Swapping residues in a nanobody against an antibiotic biosynthesis monooxygenase

The target is an antibiotic biosynthesis monooxygenase from Rhodanobacteraceae, or possibly one domain of it: MATALSVSPALSVFRIDRFTVPEKALGRFVAQLRQTQQALDLLPGCLQNLVLTQPAVEGAYGVMTVVEWADEDAFVEARAVMRRTYDEVSFDPMAFMTELGVTADMGTYHRLIGM

The starting binder is a nanobody of 126 residues: QVQLVESGGGLVQAGGSLRLSCAASGRTFSLSDMGWFRQAQGKEREFVATIYLSVGRAYYTNSVKGRFTISRDDATNTVYLQMNSLKPEDTAIYYCAAQRNNSWFILDSESDASYWGQGTQVTVSS

This is the structural model for those sequences.
């Protein structure tokens, strides 16, 4: 049975997060990020999951995650699942990033229609 | 840069209903979720309900499922909490909260709220 996850590009939701990560914190940050992104890969409606890096500038690395969700419902459910997952292991991502000196620019995007 | 103003609290007998309103003003485009928390006297503030503004998906704490309904009116930037079959243990100050679209999670914890209202008292008499 072919799994035909035919997803209209107009319905996709992209969650794009850009992190500035101090060099000393890179190992710890990436280890946690890998766990998060692997969990997202397994969720319904995750169509694409990229972890990108940028060369260090003045002791800090750029890290960007790009995750494409099939639609808004898939995106919202993923956020709820991640909440439950992090609560189960008592993980606070805001406290974690603050401790490491990581800053983040997080956003939700859609395709520009007619491109 | 967002202000939240609650209304609709009051005194009601057990089994009764109330509808709370929360009007948002300011940079409301940046909000992803709005919701309600409550704090009974002598207790910690707890999650009640949240709604994801783009699609209207709602989430509730277990003790209010089936009795409370959260909804939104995008034209007026207002979120409502319809509270039915009220019980004395629902007595609390109810707070509206909102979250910017820069969080990893839905708004179901105090630490995820970016903005808070001043609260409105709900008292359910037996």
């Amino acid at each position: 049975m072919a799994t035909a996850l035919s997803v209209s590009p107009a319905l996709s939701v992209f969650r794009i997060d850009r992190f500035t990560v101090p060099e000393k914190a890179l190992g710890r940050f990436v280890a946690q990020l890998r766990q998060t992104q692997q969990a997202l890969d397994l969720l319904p409606g995750c169509l694409q999951n990229l972890v990108l890096t940028q060369p260090a500038v003045e002791g800090a690395y750029g890290v960007m995650t790009v995750v494409e969700w099939a639609d808004e419902d898939a995106f919202v459910e993923a956020r709820a699942v991640m909440r439950r997952t992090y609560d189960e292991v008592s993980f606070d991502p805001m406290a974690f990033m603050t401790e490491l000196g990581v800053t983040a620019d997080m956003g939700t995007y859609h395709r520009l229609i007619g491109m | 840069q967002v202000q939240l103003v609650e209304s609709g609290g009051g005194l009601v007998q057990a089994g009764g209903s109330l509808r709370l309103s929360c009007a948002a003003s300011g940079r409301t485009f940046s909000l992803s979720d709005m919701g309600w928390f409550r704090q009974a006297q002598g207790k910690e503030r707890e999650f009640v309900a949240t709604i994801y503004l783009s699609v209207g998906r709602a989430y509730y704490t277990n003790s209010v499922k089936g009795r409370f309904t959260i909804s939104r009116d995008d034209a007026t930037n207002t979120v409502y909490l319809q509270m039915n079959s009220l019980k004395p243990e629902d007595t609390a100050i109810y707070y509206c909260a909102a979250q910017r679209n820069n969080s990893w999670f839905i708004l179901d914890s105090e630490s995820d709220a970016s903005y808070w209202g001043q609260g409105t008292q709900v008292t359910v008499s037996s």

The site centers on a helical stretch of the target, from Glu72 to Tyr86. The binder's CDR2 lies against Glu72, Asp73, Phe75, Val76, Glu77 and Ala80, while its Asp33 and Asp108 form salt bridges with the target's Arg79 and Arg83. From CDR3, Trp104 and Phe105 reach a largely nonpolar surface that includes the target's Met82, Tyr86, Pro93, Met97 and Met106.

All structures and binding changes here are computed, not measured. Residues are numbered sequentially along each chain, not by an antibody scheme.

With Y59Q, the first trial, the binder likely ranks below the starting design. Its Tyr59, in CDR2, rests on the target's Val76 and Ala80 and hydrogen-bonds to Glu77. The glutamine variant has no reliable pose to inspect, but a flexible polar chain probably covers these small nonpolar residues less well than a ring does. Tyr59 stays.

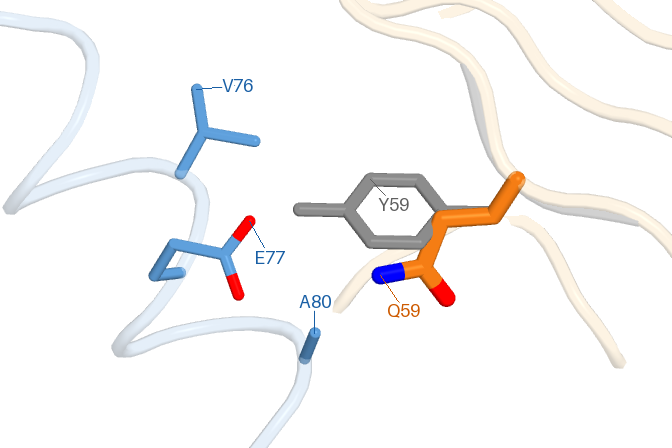
Y59Q laid onto the earlier design's pose by Val76, Glu77 and Ala80, with the old side chain gray, the new one orange and target residues blue. Dashes in these pictures mark polar contacts in a single prediction; the text follows the consensus of the predictions, so the two can differ.

In the Y59F variant, the predicted interaction with the target is strengthened. Phenylalanine keeps the contacts with Val76 and Ala80 but has no hydroxyl to offer Glu77, and the binder's Arg57 also lets go of the target's Asp73. The ring therefore seems to matter more than the hydrogen bond, although the contacts do not explain the gain itself. This becomes the best design so far.

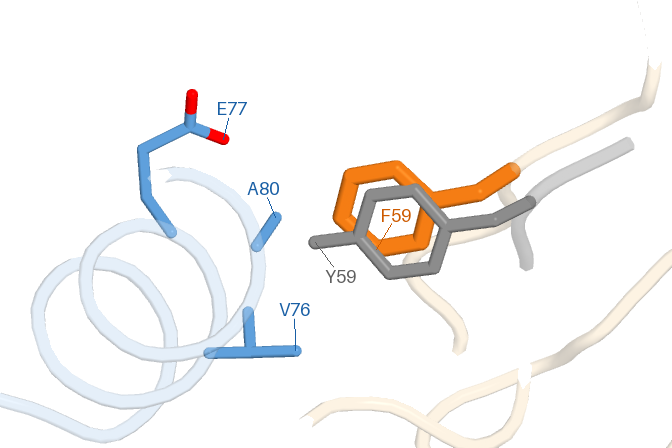
Y59F beside the target's Val76, Glu77 and Ala80.

For Y52K/W104Y, predicted binding is much lower than for the best design so far. The binder's Tyr52 hydrogen-bonds to Glu72 and lies against Phe75 and Val76, while Trp104 nestles among Pro93, Met97 and Met106. No dependable pose emerges for the variant. Losing one ring and shrinking the other could each cost nonpolar contact, and this trial cannot separate them. Both swaps are dropped.

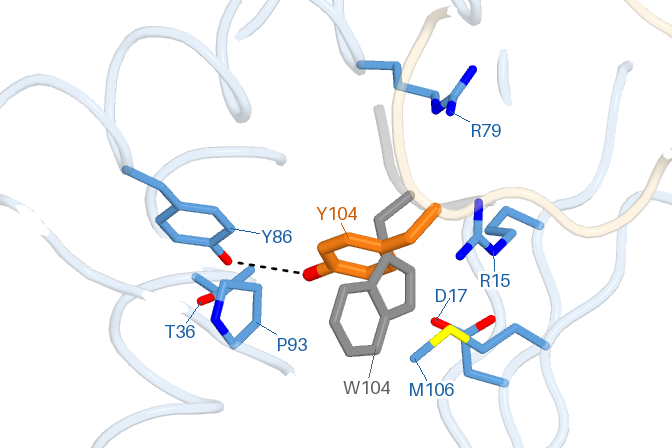
W104Y among target residues including Arg15, Tyr86, Pro93 and Met106.

If S32I/N101D is made, binding is likely to be better. In CDR1, Ser32 only grazes the target's Arg79, whereas isoleucine settles against both Arg79 and Phe75. In CDR3, Asn101 has a backbone hydrogen bond with the target's Thr108. Aspartate bonds to that residue's backbone and side chain, touches Gly107 and forms a salt bridge with Arg15. Elsewhere, the binder's Ser54 loosens against Glu72 and Gln99 loses its bond to Arg79. The added packing or the new charge pair could explain the gain, and both swaps are carried forward.

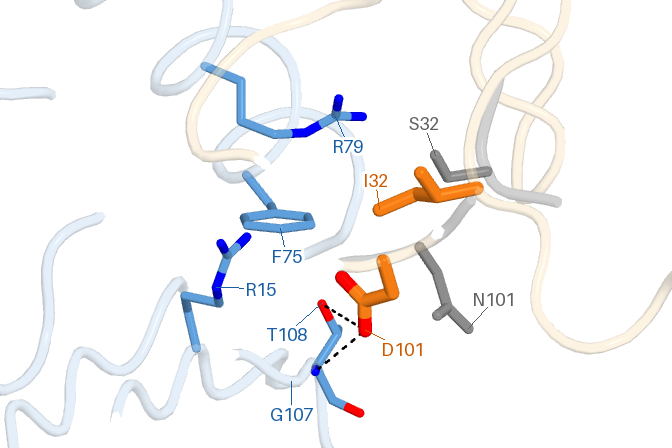
S32I and N101D with the target's Arg15, Phe75, Arg79, Gly107 and Thr108.

The Y52H/F105M variant has far lower predicted affinity than the best design so far. Histidine keeps Tyr52's contact with Val76 and bonds to Arg79, but gives up Glu72 and Phe75. Methionine, like Phe105, touches Met82, Arg83 and Tyr86, yet misses Pro93. The neighboring Trp104 shifts from the target's Phe19, Pro93 and Met106 toward Arg15 and Leu40. Poorer fit at either position may be responsible, and neither swap is kept.

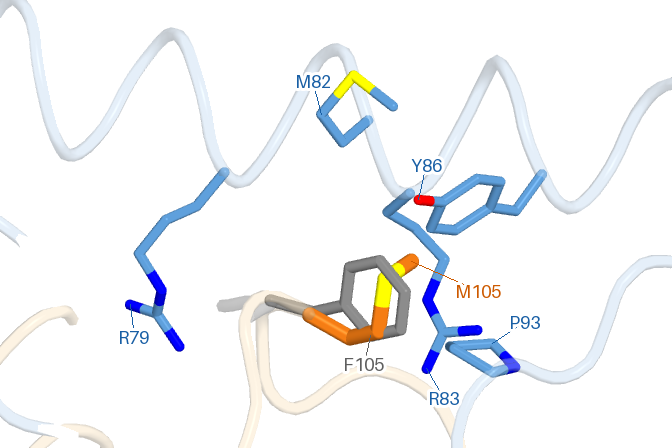
F105M by the target's Arg79, Met82, Arg83, Tyr86 and Pro93.

R57I/S103K is expected to weaken binding sharply. The binder's Arg57 lies on Val76 and forms a salt bridge with Glu77, while Ser103 makes a backbone hydrogen bond with Arg15. The variant's placement is uncertain. Isoleucine cannot pair with an acid, and lysine may bring an unwelcome positive charge near Arg15, so either swap could be at fault. The pair is discarded.

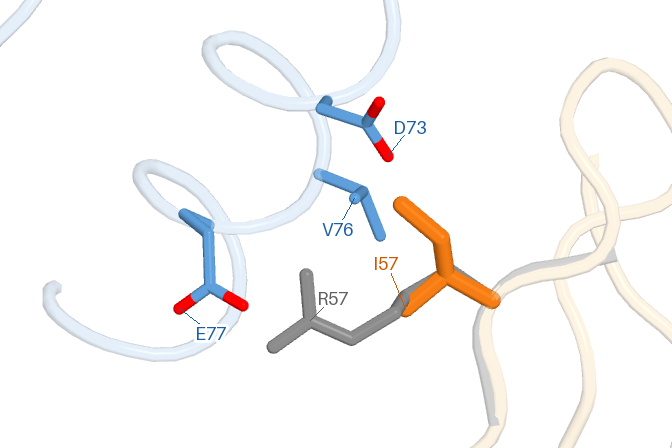
R57I laid onto the earlier design's pose near the target's Asp73, Val76 and Glu77.

With D108L, the binder likely ranks below the best design so far. Its Asp108, in CDR3, both leans on the target's Arg83 and forms a salt bridge with it. Leucine keeps only the packing, which suggests that the charge pair is useful in this arrangement of the loop. The swap is not adopted in this trial.

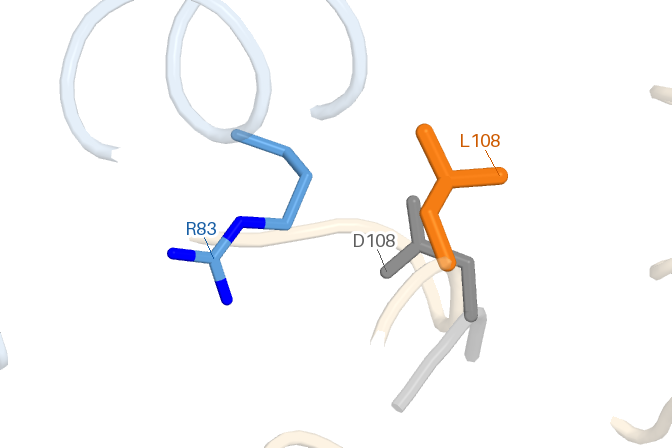
D108L beside the target's Arg83.

In the F105I variant, the modelled interaction is greatly weakened. Isoleucine preserves the backbone hydrogen bond with Arg79 and still meets Arg83 and Tyr86, but loses Met82 and Pro93. Trp104 again drifts from Phe19 and Pro93 toward Arg15 and Leu40, and the binder's Asp101 stops packing against Thr108. A short, branched side chain apparently cannot fill the ring's space, and its neighbors rearrange. Phe105 is retained.

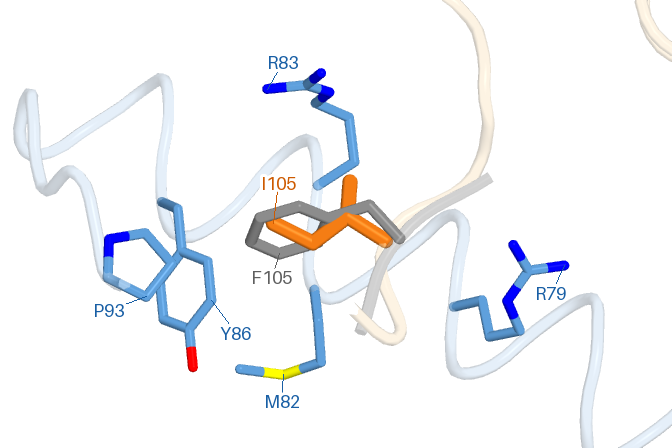
F105I with the target's Arg79, Met82, Arg83, Tyr86 and Pro93.

For F105M alone, predicted binding is lower. Methionine holds Met82, Arg83 and Tyr86 but not Pro93, Trp104 makes a similar shift, and Ile32 leaves Phe75. Its longer reach may be why it costs less than isoleucine, yet the ring still does best and stays. Because Y52H/F105M falls further on the same background, Y52H probably carries a penalty of its own.

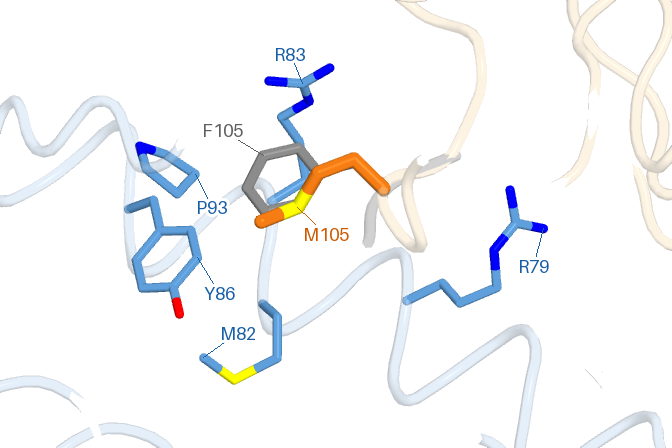
F105M and the target's Arg79, Met82, Arg83, Tyr86 and Pro93.

If S54R/S114H is made, binding is likely to improve. In CDR2, Ser54 hydrogen-bonds to Glu72, whereas arginine lies along that residue and reaches on to bond with the target's Thr108. Position 114 makes no lasting target contact as serine or histidine. The binder's Asn102 gains a bond to the Met106 backbone and Gln99 regains Arg79, though Ile32 loses its packing and Trp104 loses a bond to Asp17. Arginine's reach is a plausible explanation, but the swaps are not tested separately. Both join the best design so far.

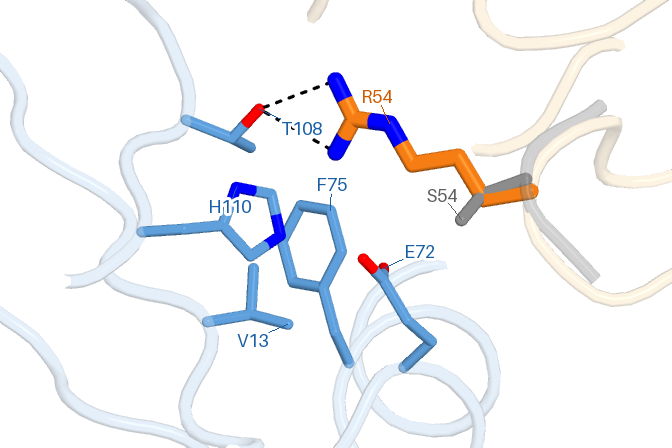
S54R near target residues including Glu72, Phe75, Thr108 and His110.

The F29S/D108L variant has higher predicted affinity than the best design so far. Position 29, in CDR1, has no persistent target contact before or after. Leu108 trades the salt bridge with Arg83 for a backbone hydrogen bond. Ile32 returns to Phe75 and Arg79, Gln99 releases Arg79, and the binder's framework Phe47 now meets Arg83.

CDR3 also resettles: Phe105 moves toward the target's Arg15 and Leu40, and Ile106 takes over its backbone bond with Arg79 and its place by Met82, Arg83 and Tyr86. This new fit may outweigh the lost salt bridge. Since D108L alone scores worse on an earlier design, its effect seems to depend on context, whether F29S or the intervening S54R/S114H. Both swaps are kept.

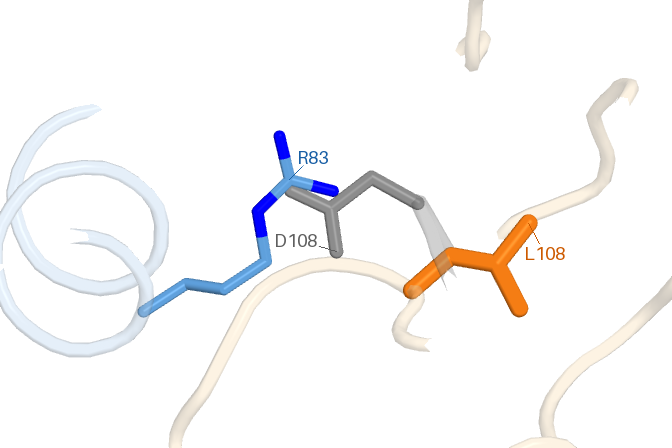
D108L next to the target's Arg83.

D33N/Y52T is expected to weaken binding substantially. Asparagine removes the charge that Asp33 pairs with the target's Arg79, and threonine is probably too short to span Glu72, Phe75 and Val76 as Tyr52 does. With no trustworthy pose, either loss is a possible cause. Neither swap goes forward.

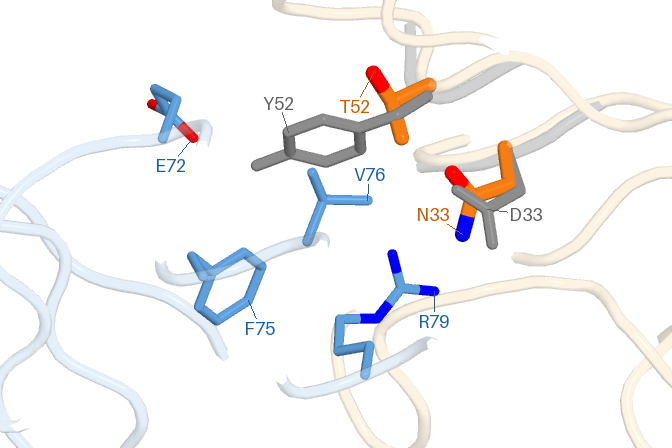
D33N and Y52T laid onto the earlier design's pose by the target's Glu72, Phe75, Val76 and Arg79.

With F59L/L108F, the binder likely ranks far below the best design so far. Leu59 loses Val76 and only brushes Ala80, while Phe108 keeps the same backbone bond with Arg83. Phe105 slips from Arg15 and Leu40 back toward Tyr86 and Pro93, and Ile32 leaves Phe75. The result fits a preference for a ring at 59, though the bulkier residue at 108 could also be disturbing CDR3. Both swaps are set aside.

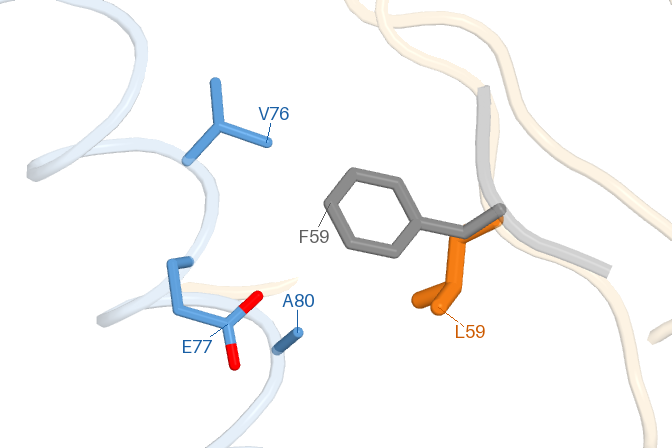
F59L by the target's Val76, Glu77 and Ala80.

In the N102I/I106D variant, the predicted interaction is much weaker, and the pose is too uncertain to read. Isoleucine lacks the polar side chain of Asn102, which bonds to the target's Met106 backbone. Aspartate would put a charge where Ile106 sits snugly against Met82, Arg83 and Tyr86. Either mismatch could account for the drop, and the pair is left out.

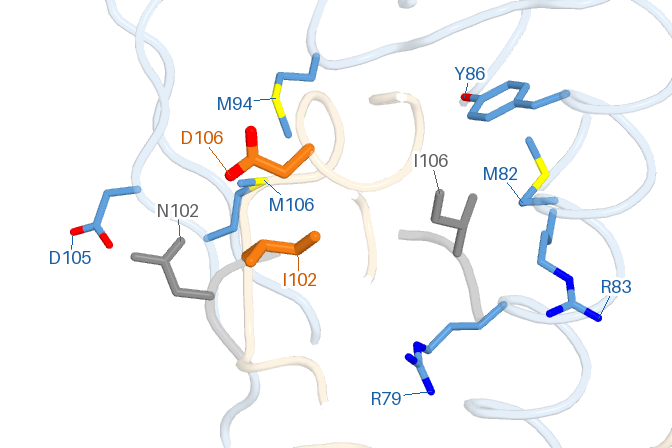
N102I and I106D laid onto the earlier design's pose among target residues including Met82, Arg83, Tyr86 and Met106.

For D33E/S103R, predicted binding is far lower, again without a reliable pose. Glutamate keeps Asp33's charge, but its extra length may spoil the pairing with Arg79. Arginine adds bulk and positive charge where Ser103 makes its backbone bond with Arg15. The two effects cannot be told apart, and neither swap is retained.

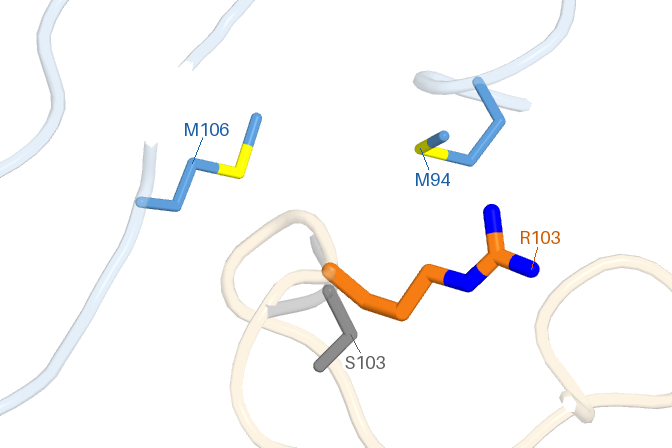
S103R near the target's Met94 and Met106.

The best design overall carries F29S/S32I/S54R/Y59F/N101D/D108L/S114H. It is predicted to bind far better than the starting nanobody, with a confidently modelled interface.

Its sequence is: QVQLVESGGGLVQAGGSLRLSCAASGRTSSLIDMGWFRQAQGKEREFVATIYLRVGRAFYTNSVKGRFTISRDDATNTVYLQMNSLKPEDTAIYYCAAQRDNSWFILLSESDAHYWGQGTQVTVSS

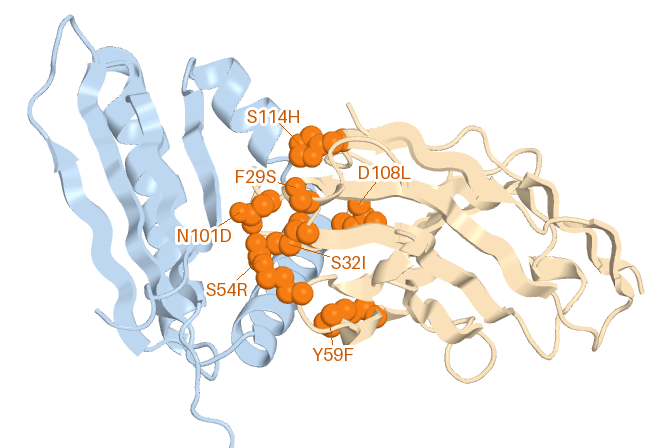
The whole final complex, with the target pale blue, the binder pale orange and side chains that differ from the start as orange spheres.

Against this target, the predictions favor aromatic rings along the helix: Phe59 over the target's Val76 and Ala80, and probably Tyr52 over Glu72, Phe75 and Val76. They also favor a large nonpolar CDR3 tip. In the final model, the binder's Trp104 sits by Pro93, Met94, Met97 and Met106, Phe105 lies among Leu40, Trp69, Phe75 and Met82, and Ile106 and Leu107 cover the helix around Arg79 and Arg83.

Around this core, the favored design matches the binder's Asp33 to Arg79 and Arg57 to Asp73 and Glu77. Ile32 adds nonpolar contact at Phe75, Arg54 reaches from Glu72 to His110, and Asp101, Asn102 and Ser103 hydrogen-bond to the target's strands. Support for these choices comes only from paired swaps.

The predictions argue most directly against giving up the ring at 59 or 105. More tentatively, they disfavor replacing Tyr52, shrinking Trp104, altering Asp33 or Arg57, or placing a long positive side chain at 103 or an acid at 106. Polar contacts are not all equally valuable: the hydroxyl at 59 appears dispensable, and the worth of the salt bridge at 108 seems to depend on how the rest of the loop sits.